# Editing a nanobody against SphR

The target was the alkaline phosphatase synthesis transcriptional regulatory protein SphR, from the Terrabacteria group, possibly just one domain of it.

Target sequence: MAIRDGKTVDLTAKEYDLIELLMRNPRRVYSRENLMNVVWGYAYAGDYRTVDVHIRRLREKLEKNPAEPEYIMTKWGVGYYFKG

Starting nanobody, numbered sequentially along the chain: EVQLVESGGGLVQPGGSLRLSCTTSTSLLSFNLMGWYRQAPGKQRELVASIARKGLLFYADSMKGRFTISRDNARNTVFLEMNNLTTEDTAVYYCNAAAEDEDGDGLDYWGQGTQVTVSS

Folding the sequences together gives this model.
């Protein structure tokens, strides 16, 4: 459960698992492949764009301005991390 | 050097409450993120609650709204209020702070932990 500006933010199971992984190791950069394997599992045959979609949804829910994130960051060419 | 000192752990009966404190040697606002983690015997360390520099709060779903993270920036202290405790909450509770060094590289600081034991 996340709270932004005193309001509860509803997360799906995958959104929760994704942000919890990132927050557990702040500033550690996870590749899209790594995130997919850990969160969706090694047997998942989906497109790595699934990771990008969930990051976008998390930013929409958690960032004050999703276009200029302060928490959920991209390291271009590498992956995603939680900055805080 | 940055230090985190936890206090407030102890033995409590099921249904009871405890308030954990984590006092830091530097301003809380120098950290990007602070939080509480716990580790029960034989289990992985898990996130309990976090508070970001700008006030975003995050709680693990397993806490079911029983826990509250807060801070007092004037006293460099982060709190965890734990209510309606059960034996499944028995663990060592750790304070964590994430920051950047002067080169922008990420740094993690951990306290030594404080034991919480819930037993009838």
């Amino acid at each position: 459960m996340a709270i932004r500006d005193g309001k509860t933010v509803d997360l799906t199971a995958k959104e929760y698992d994704l942000i919890e992984l990132l927050m557990r190791n702040p500033r550690r950069v996870y590749s899209r492949e790594n995130l997919m394997n850990v969160v969706w599992g090694y047997a998942y045959a989906g497109d790595y764009r699934t990771v990008d979609v969930h990051i976008r949804r998390l930013r929409e829910k958690l960032e004050k301005n999703p276009a200029e994130p302060e928490y959920i960051m991209t390291k271009w060419g590498v992956g995603y991390y939680f900055k805080g | 050097e940055v230090q985190l000192v936890e206090s407030g752990g102890g033995l409590v009966q099921p249904g009871g409450s405890l308030r954990l404190s984590c006092t830091t040697s530097t301003s809380l606002l120098s950290f990007n993120l602070m939080g509480w983690y716990r580790q029960a015997p034989g289990k992985q360390r898990e996130l309990v609650a976090s508070i970001a520099r700008k006030g975003l709060l995050f709680y693990a779903d397993s806490m079911k709204g029983r826990f509250t993270i807060s801070r007092d920036n004037a006293r460099n202290t982060v709190f965890l209020e734990m209510n309606n405790l059960t034996t499944e909450d028995t663990a060592v509770y750790y304070c964590n702070a994430a920051a950047e060094d002067e080169d922008g590289d990420g740094l993690d600081y951990w306290g030594q932990g404080t034991q919480v034991t819930v037993s009838s």

Every structure here was computed, and every effect on binding is a judgment from a modelled interface, with nothing measured.

## Around the CDR loops

Let's begin in the binder's CDR2, with L to I at position 56. The leucine rested against the target's R4, L62 and Y71. Predicted binding was essentially unchanged, so the starting design remained the template, meaning the best design so far. Isoleucine kept only Y71, and the nanobody sat in a different pose, so the tie did not show that the two side chains fit alike.

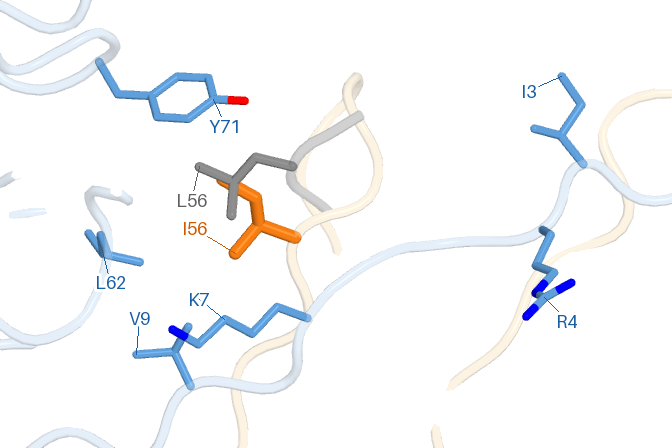
L to I at position 56 near the target's R4, L62 and Y71, with the old side chain gray, the new one orange and target residues blue. Dashes in these pictures mark polar contacts in a single prediction; the description keeps to bonds found in a majority of the models.

Trial 2 moved to CDR3, with G to R at position 106, where the glycine just grazed the target's R27. This was predicted to weaken binding, and the edit was dropped. The model found no pose it trusted. A second positive charge near R27 may have been unwelcome, or the loop may have needed glycine's flexibility.

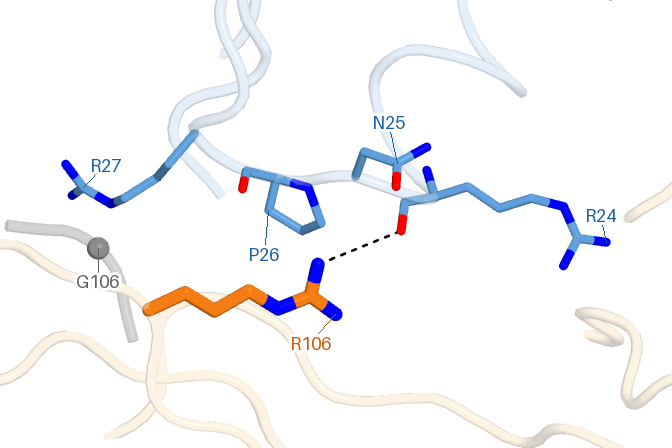
G to R at position 106, with the target's R24, P26 and R27.

Next came S to W at position 50, a CDR2 serine that only brushed the target's M23. The tryptophan was predicted to diminish binding and was not kept. No reliable pose emerged, perhaps because there was too little room for so large a ring.

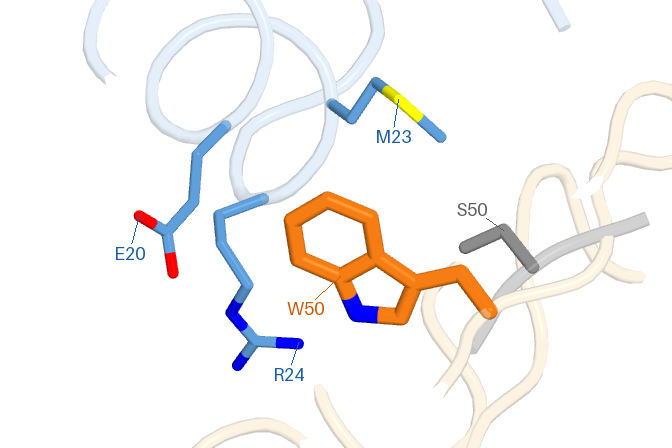
S to W at position 50, with the target's E20, M23 and R24.

Trial 4 paired L to I at position 57 with F to Y at position 58. L57 lay against the target's I3, their backbones hydrogen-bonded, while F58 nestled among the target's A2, Y16, I19 and M23. Together the edits were predicted to weaken binding, and the template stayed. The pose became uncertain. A hydroxyl could be costly in that largely hydrophobic patch, but this trial could not separate the edits.

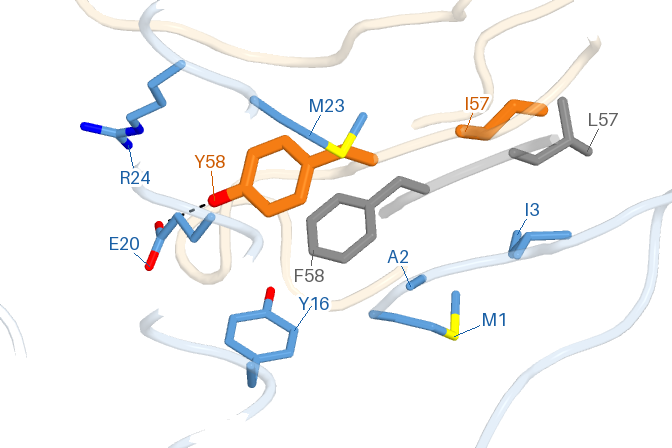
L to I at position 57 and F to Y at position 58, with the target's I3, Y16 and M23.

In CDR1, trial 5 made N to Y at position 32. The asparagine touched the target's K83 and G84 and hydrogen-bonded to the K83 backbone. Tyrosine was predicted to diminish binding, so asparagine remained. There was no dependable pose to inspect, though a long aromatic side chain would probably struggle to reproduce that short polar link.

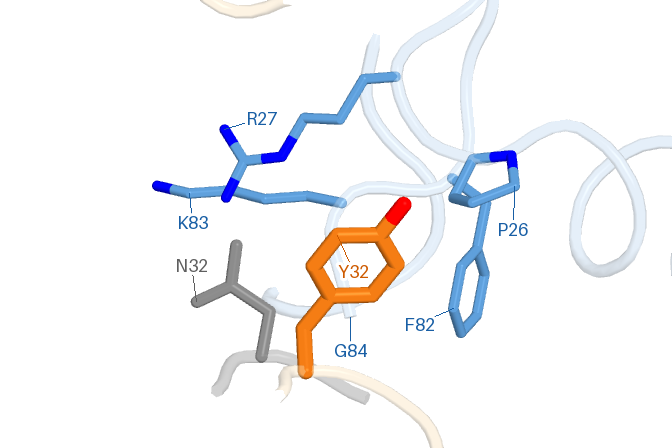
N to Y at position 32, with the target's F82, K83 and G84.

## CDR3 and the target's R27

Trial 6 was G to N at position 104, whose backbone hydrogen-bonded to the target's R27. The prediction for binding hardly moved, and the template was unchanged. Asparagine only skimmed R27, and the binder's E100 lost its contact and salt bridge with that arginine too. Those links apparently counted for little.

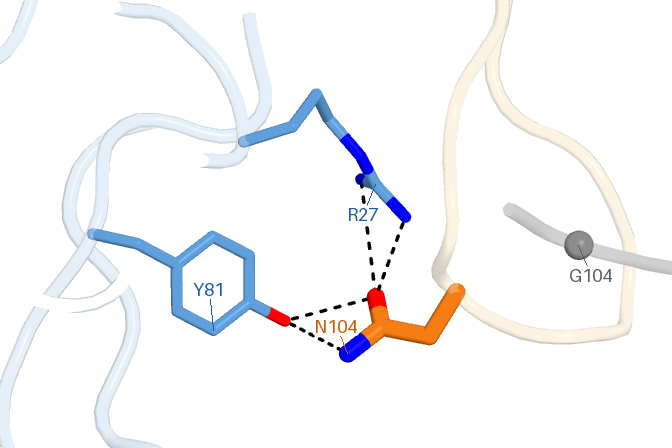
G to N at position 104, with the target's R27 and Y81.

Then came E to W at position 100, replacing the glutamate that lay against the target's R27 and paired with its charge. Predicted binding stayed level, and the edit was not adopted. Tryptophan instead reached the target's P26, F82 and K83 and hydrogen-bonded to the K83 backbone, while the binder's A98 lost touch with P26. One set of contacts seems to have been traded for another of similar worth.

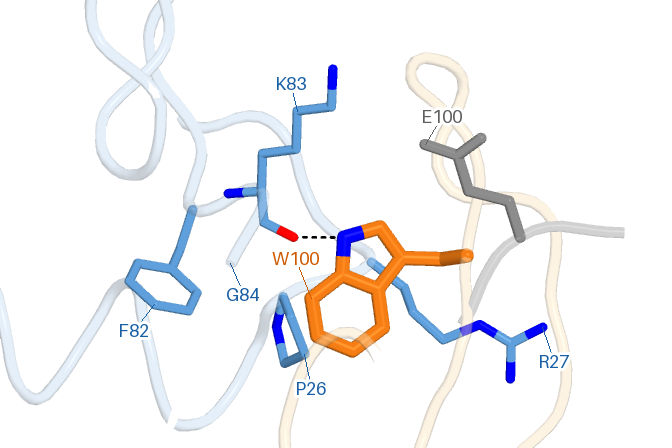
E to W at position 100, with the target's P26, R27, F82 and K83.

## CDR2 and the target's first strand

Trial 8 brought Y to L at position 59. The tyrosine leaned on the target's M1 and I3, with a backbone-to-backbone hydrogen bond to M1. This edit was predicted to boost binding greatly, and it gave a new template. Leucine kept the bond and the contact with M1 but lost I3, and the binder's F58 lost the target's A2. Those contacts don't explain the gain, though a smaller aliphatic side chain may have settled more easily beside the strand.

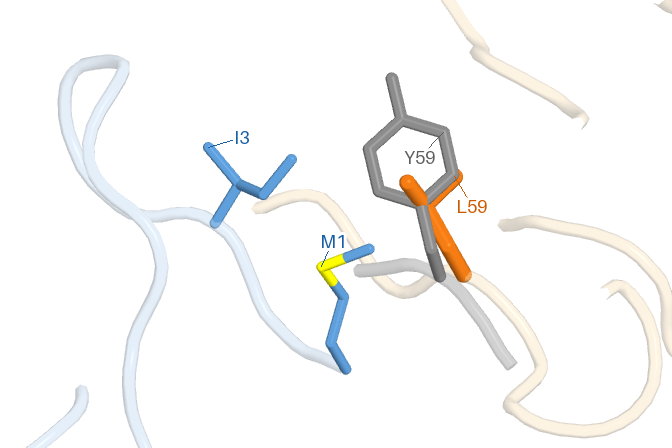
Y to L at position 59, with the target's M1 and I3.

Trial 9 combined L to R at position 56 with L to S at position 59. L56 sat against the target's R4, L62 and Y71, its backbone now bonded to Y71, and L59 held the target's M1. The pair was predicted to weaken binding severely and was discarded. No convincing pose remained. Arginine brought positive charge near R4 and serine removed hydrophobic surface, so either could have been responsible.

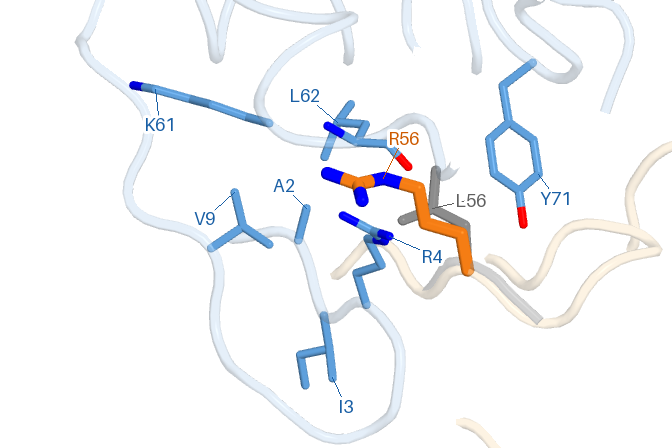
L to R at position 56, laid onto the template's pose, with the target's R4, L62 and Y71.

## Positions 100 and 57

Trial 10 was E to D at position 100, shortening the acid that formed a salt bridge with the target's R27. It made no real difference to predicted binding, and glutamate stayed. Aspartate preserved both the contact and the bridge, suggesting that either length could reach.

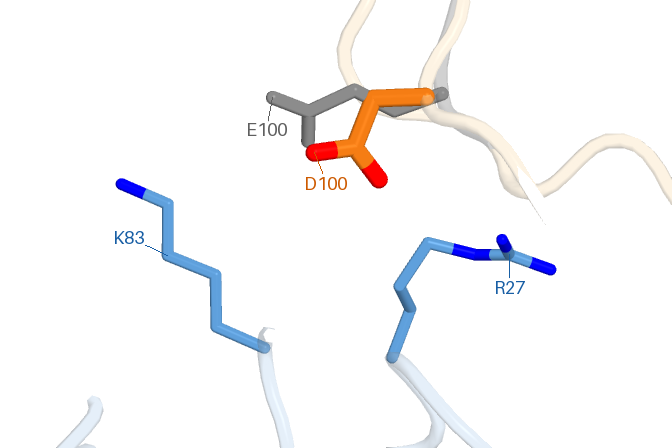
E to D at position 100, with the target's R27 and K83.

Trial 11 made L to Y at position 57, where leucine lay along the target's I3 and the two backbones were bonded. The edit was predicted to diminish binding sharply and was set aside. The model could not place the nanobody with confidence. A bulky ring may have disturbed the close pairing of the strands.

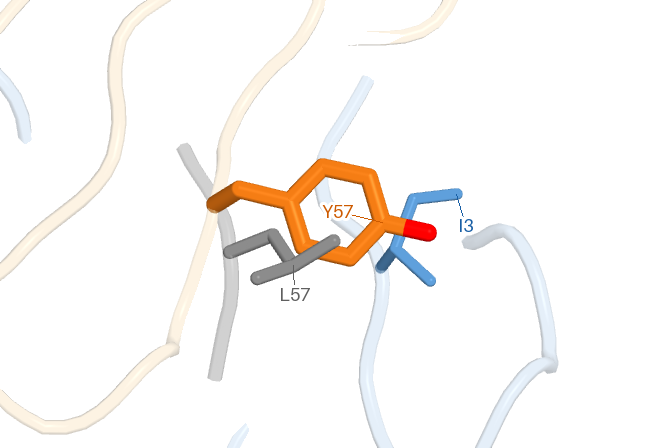
L to Y at position 57, with the target's I3.

Trial 12 tried L to I at position 57, this time alone, at that same contact with the target's I3. Isoleucine was predicted to strengthen binding and joined the template. The contact and backbone bond were unchanged, so the benefit may have come from the preference of beta-branched residues for strands. That cast suspicion on F to Y in trial 4, although the template then still had Y59.

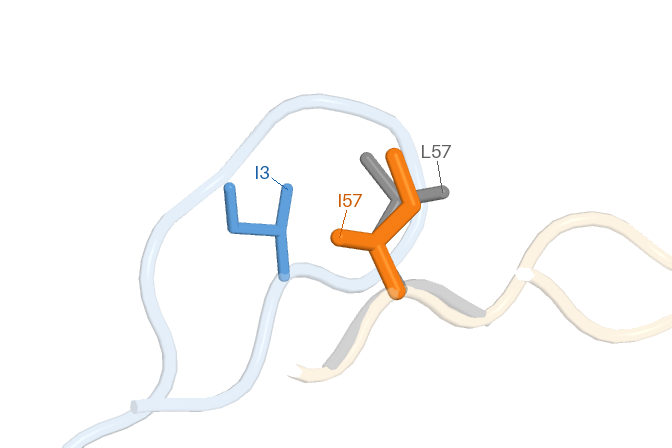
L to I at position 57, with the target's I3.

Trial 13 repeated E to D at position 100 on this template, where glutamate touched the target's R27 without a salt bridge. Predicted binding was about the same, and the edit was left out. Aspartate merely grazed the target's K83, and the binder's framework Y37 lost a hydrogen bond to the target's R24 backbone. Position 100 again looked tolerant.

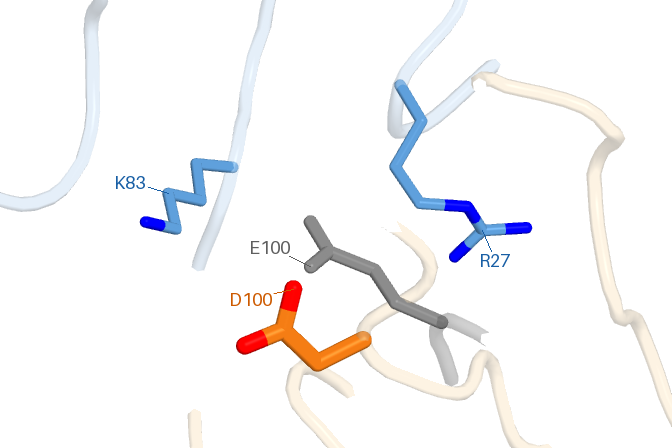
E to D at position 100, with the target's R27 and K83.

## Around the target's P26 and Y71

Trial 14 coupled L to T at position 33 with A to G at position 99. In CDR1, L33 contacted the target's M23, P26 and F82, while in CDR3, A99 scarcely reached the target's R27. Together they were predicted to boost binding substantially, and both entered the template.

Threonine kept P26 and F82 but released M23, and glycine lightly brushed P26 and R27. The binder's N32 gained the target's P26 and R27, and its K54 gained a backbone-to-backbone bond with the target's G84, although Y37 lost its bond to R24. Smaller residues may have let the loops settle closer, but neither edit could be credited alone.

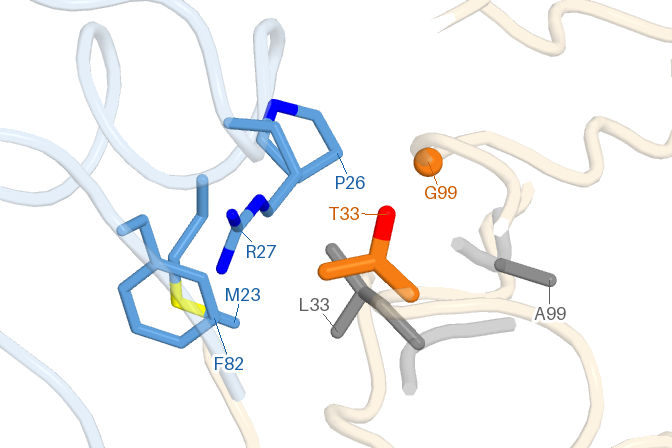
L to T at position 33 and A to G at position 99, with the target's M23, P26, R27 and F82.

Trial 15 made K to L at position 54 and G to V at position 99. The CDR2 lysine touched the target's E70, Y71 and G84, with a salt bridge to E70 and backbone bonds to the other two. G99 was only lightly against the target's P26 and R27. The combination was predicted to weaken binding and was not retained. Leucine preserved everything but the salt bridge, valine made no consistent contact, and the binder's L47 lost the target's R24. The missing charge or the extra bulk at 99 could have been the cost.

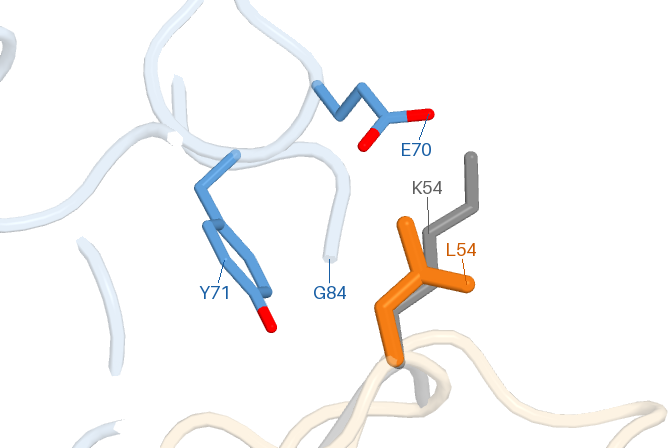
K to L at position 54, with the target's E70, Y71 and G84.

Trial 16 introduced L to F at position 56 and A to F at position 98. L56 lay among the target's R4, L62, Y71 and F82, its backbone bonded to Y71, and A98 rested on the target's P26. These edits were predicted to diminish binding greatly, leaving the template as it was.

F56 gained M23 but lost R4 and the backbone bond, while F98 spread onto R27 and G84. The binder's N32 and T33 picked up the target's Y71, and T33 also reached G84, but N32 lost P26, R27 and its bond to K83. One or both rings probably pushed CDR1 out of place.

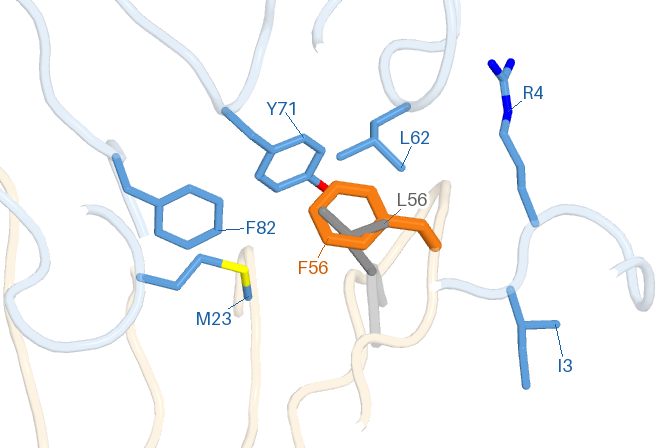
L to F at position 56, with the target's R4, M23, L62, Y71 and F82.

## What the target wants

The best design came from trial 14 and carried T33, I57, L59 and G99. Its interface was modelled with confidence, and its predicted binding was much stronger than that of the starting nanobody.

Final sequence: EVQLVESGGGLVQPGGSLRLSCTTSTSLLSFNTMGWYRQAPGKQRELVASIARKGLIFLADSMKGRFTISRDNARNTVFLEMNNLTTEDTAVYYCNAAGEDEDGDGLDYWGQGTQVTVSS

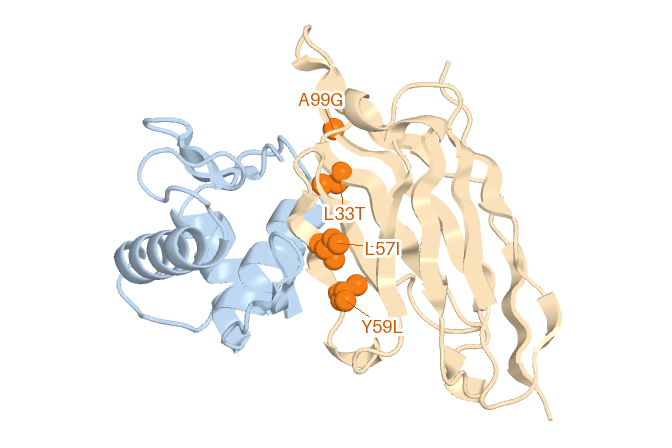
The final complex, with the target pale blue, the binder pale orange and side chains that differ from the start as orange spheres.

So what did the predictions favor? Above all, they favored a CDR2 paired backbone to backbone with the target's M1 and I3, using isoleucine at binder position 57 and leucine at 59 in preference to tyrosine. Around that pairing, the best design kept L56 against the target's L62, Y71 and F82, F58 against Y16, I19 and M23, and D61 bonded to M1 and Y16. The binder's K54 supplied a positive charge for the target's E70, though its value was never isolated.

Near the target's P26 and K83, the predictions favored compact binder residues: N32 for its hydrogen bond, T33 and G99 as a pair, and A98 left small. Position 100 accepted either acid or tryptophan, so its salt bridge to R27 appeared optional.

The main thing to avoid was added bulk. Predicted binding fell with aromatics at binder positions 32, 50 and 57, with phenylalanines at 56 and 98 together, and with arginine at 106.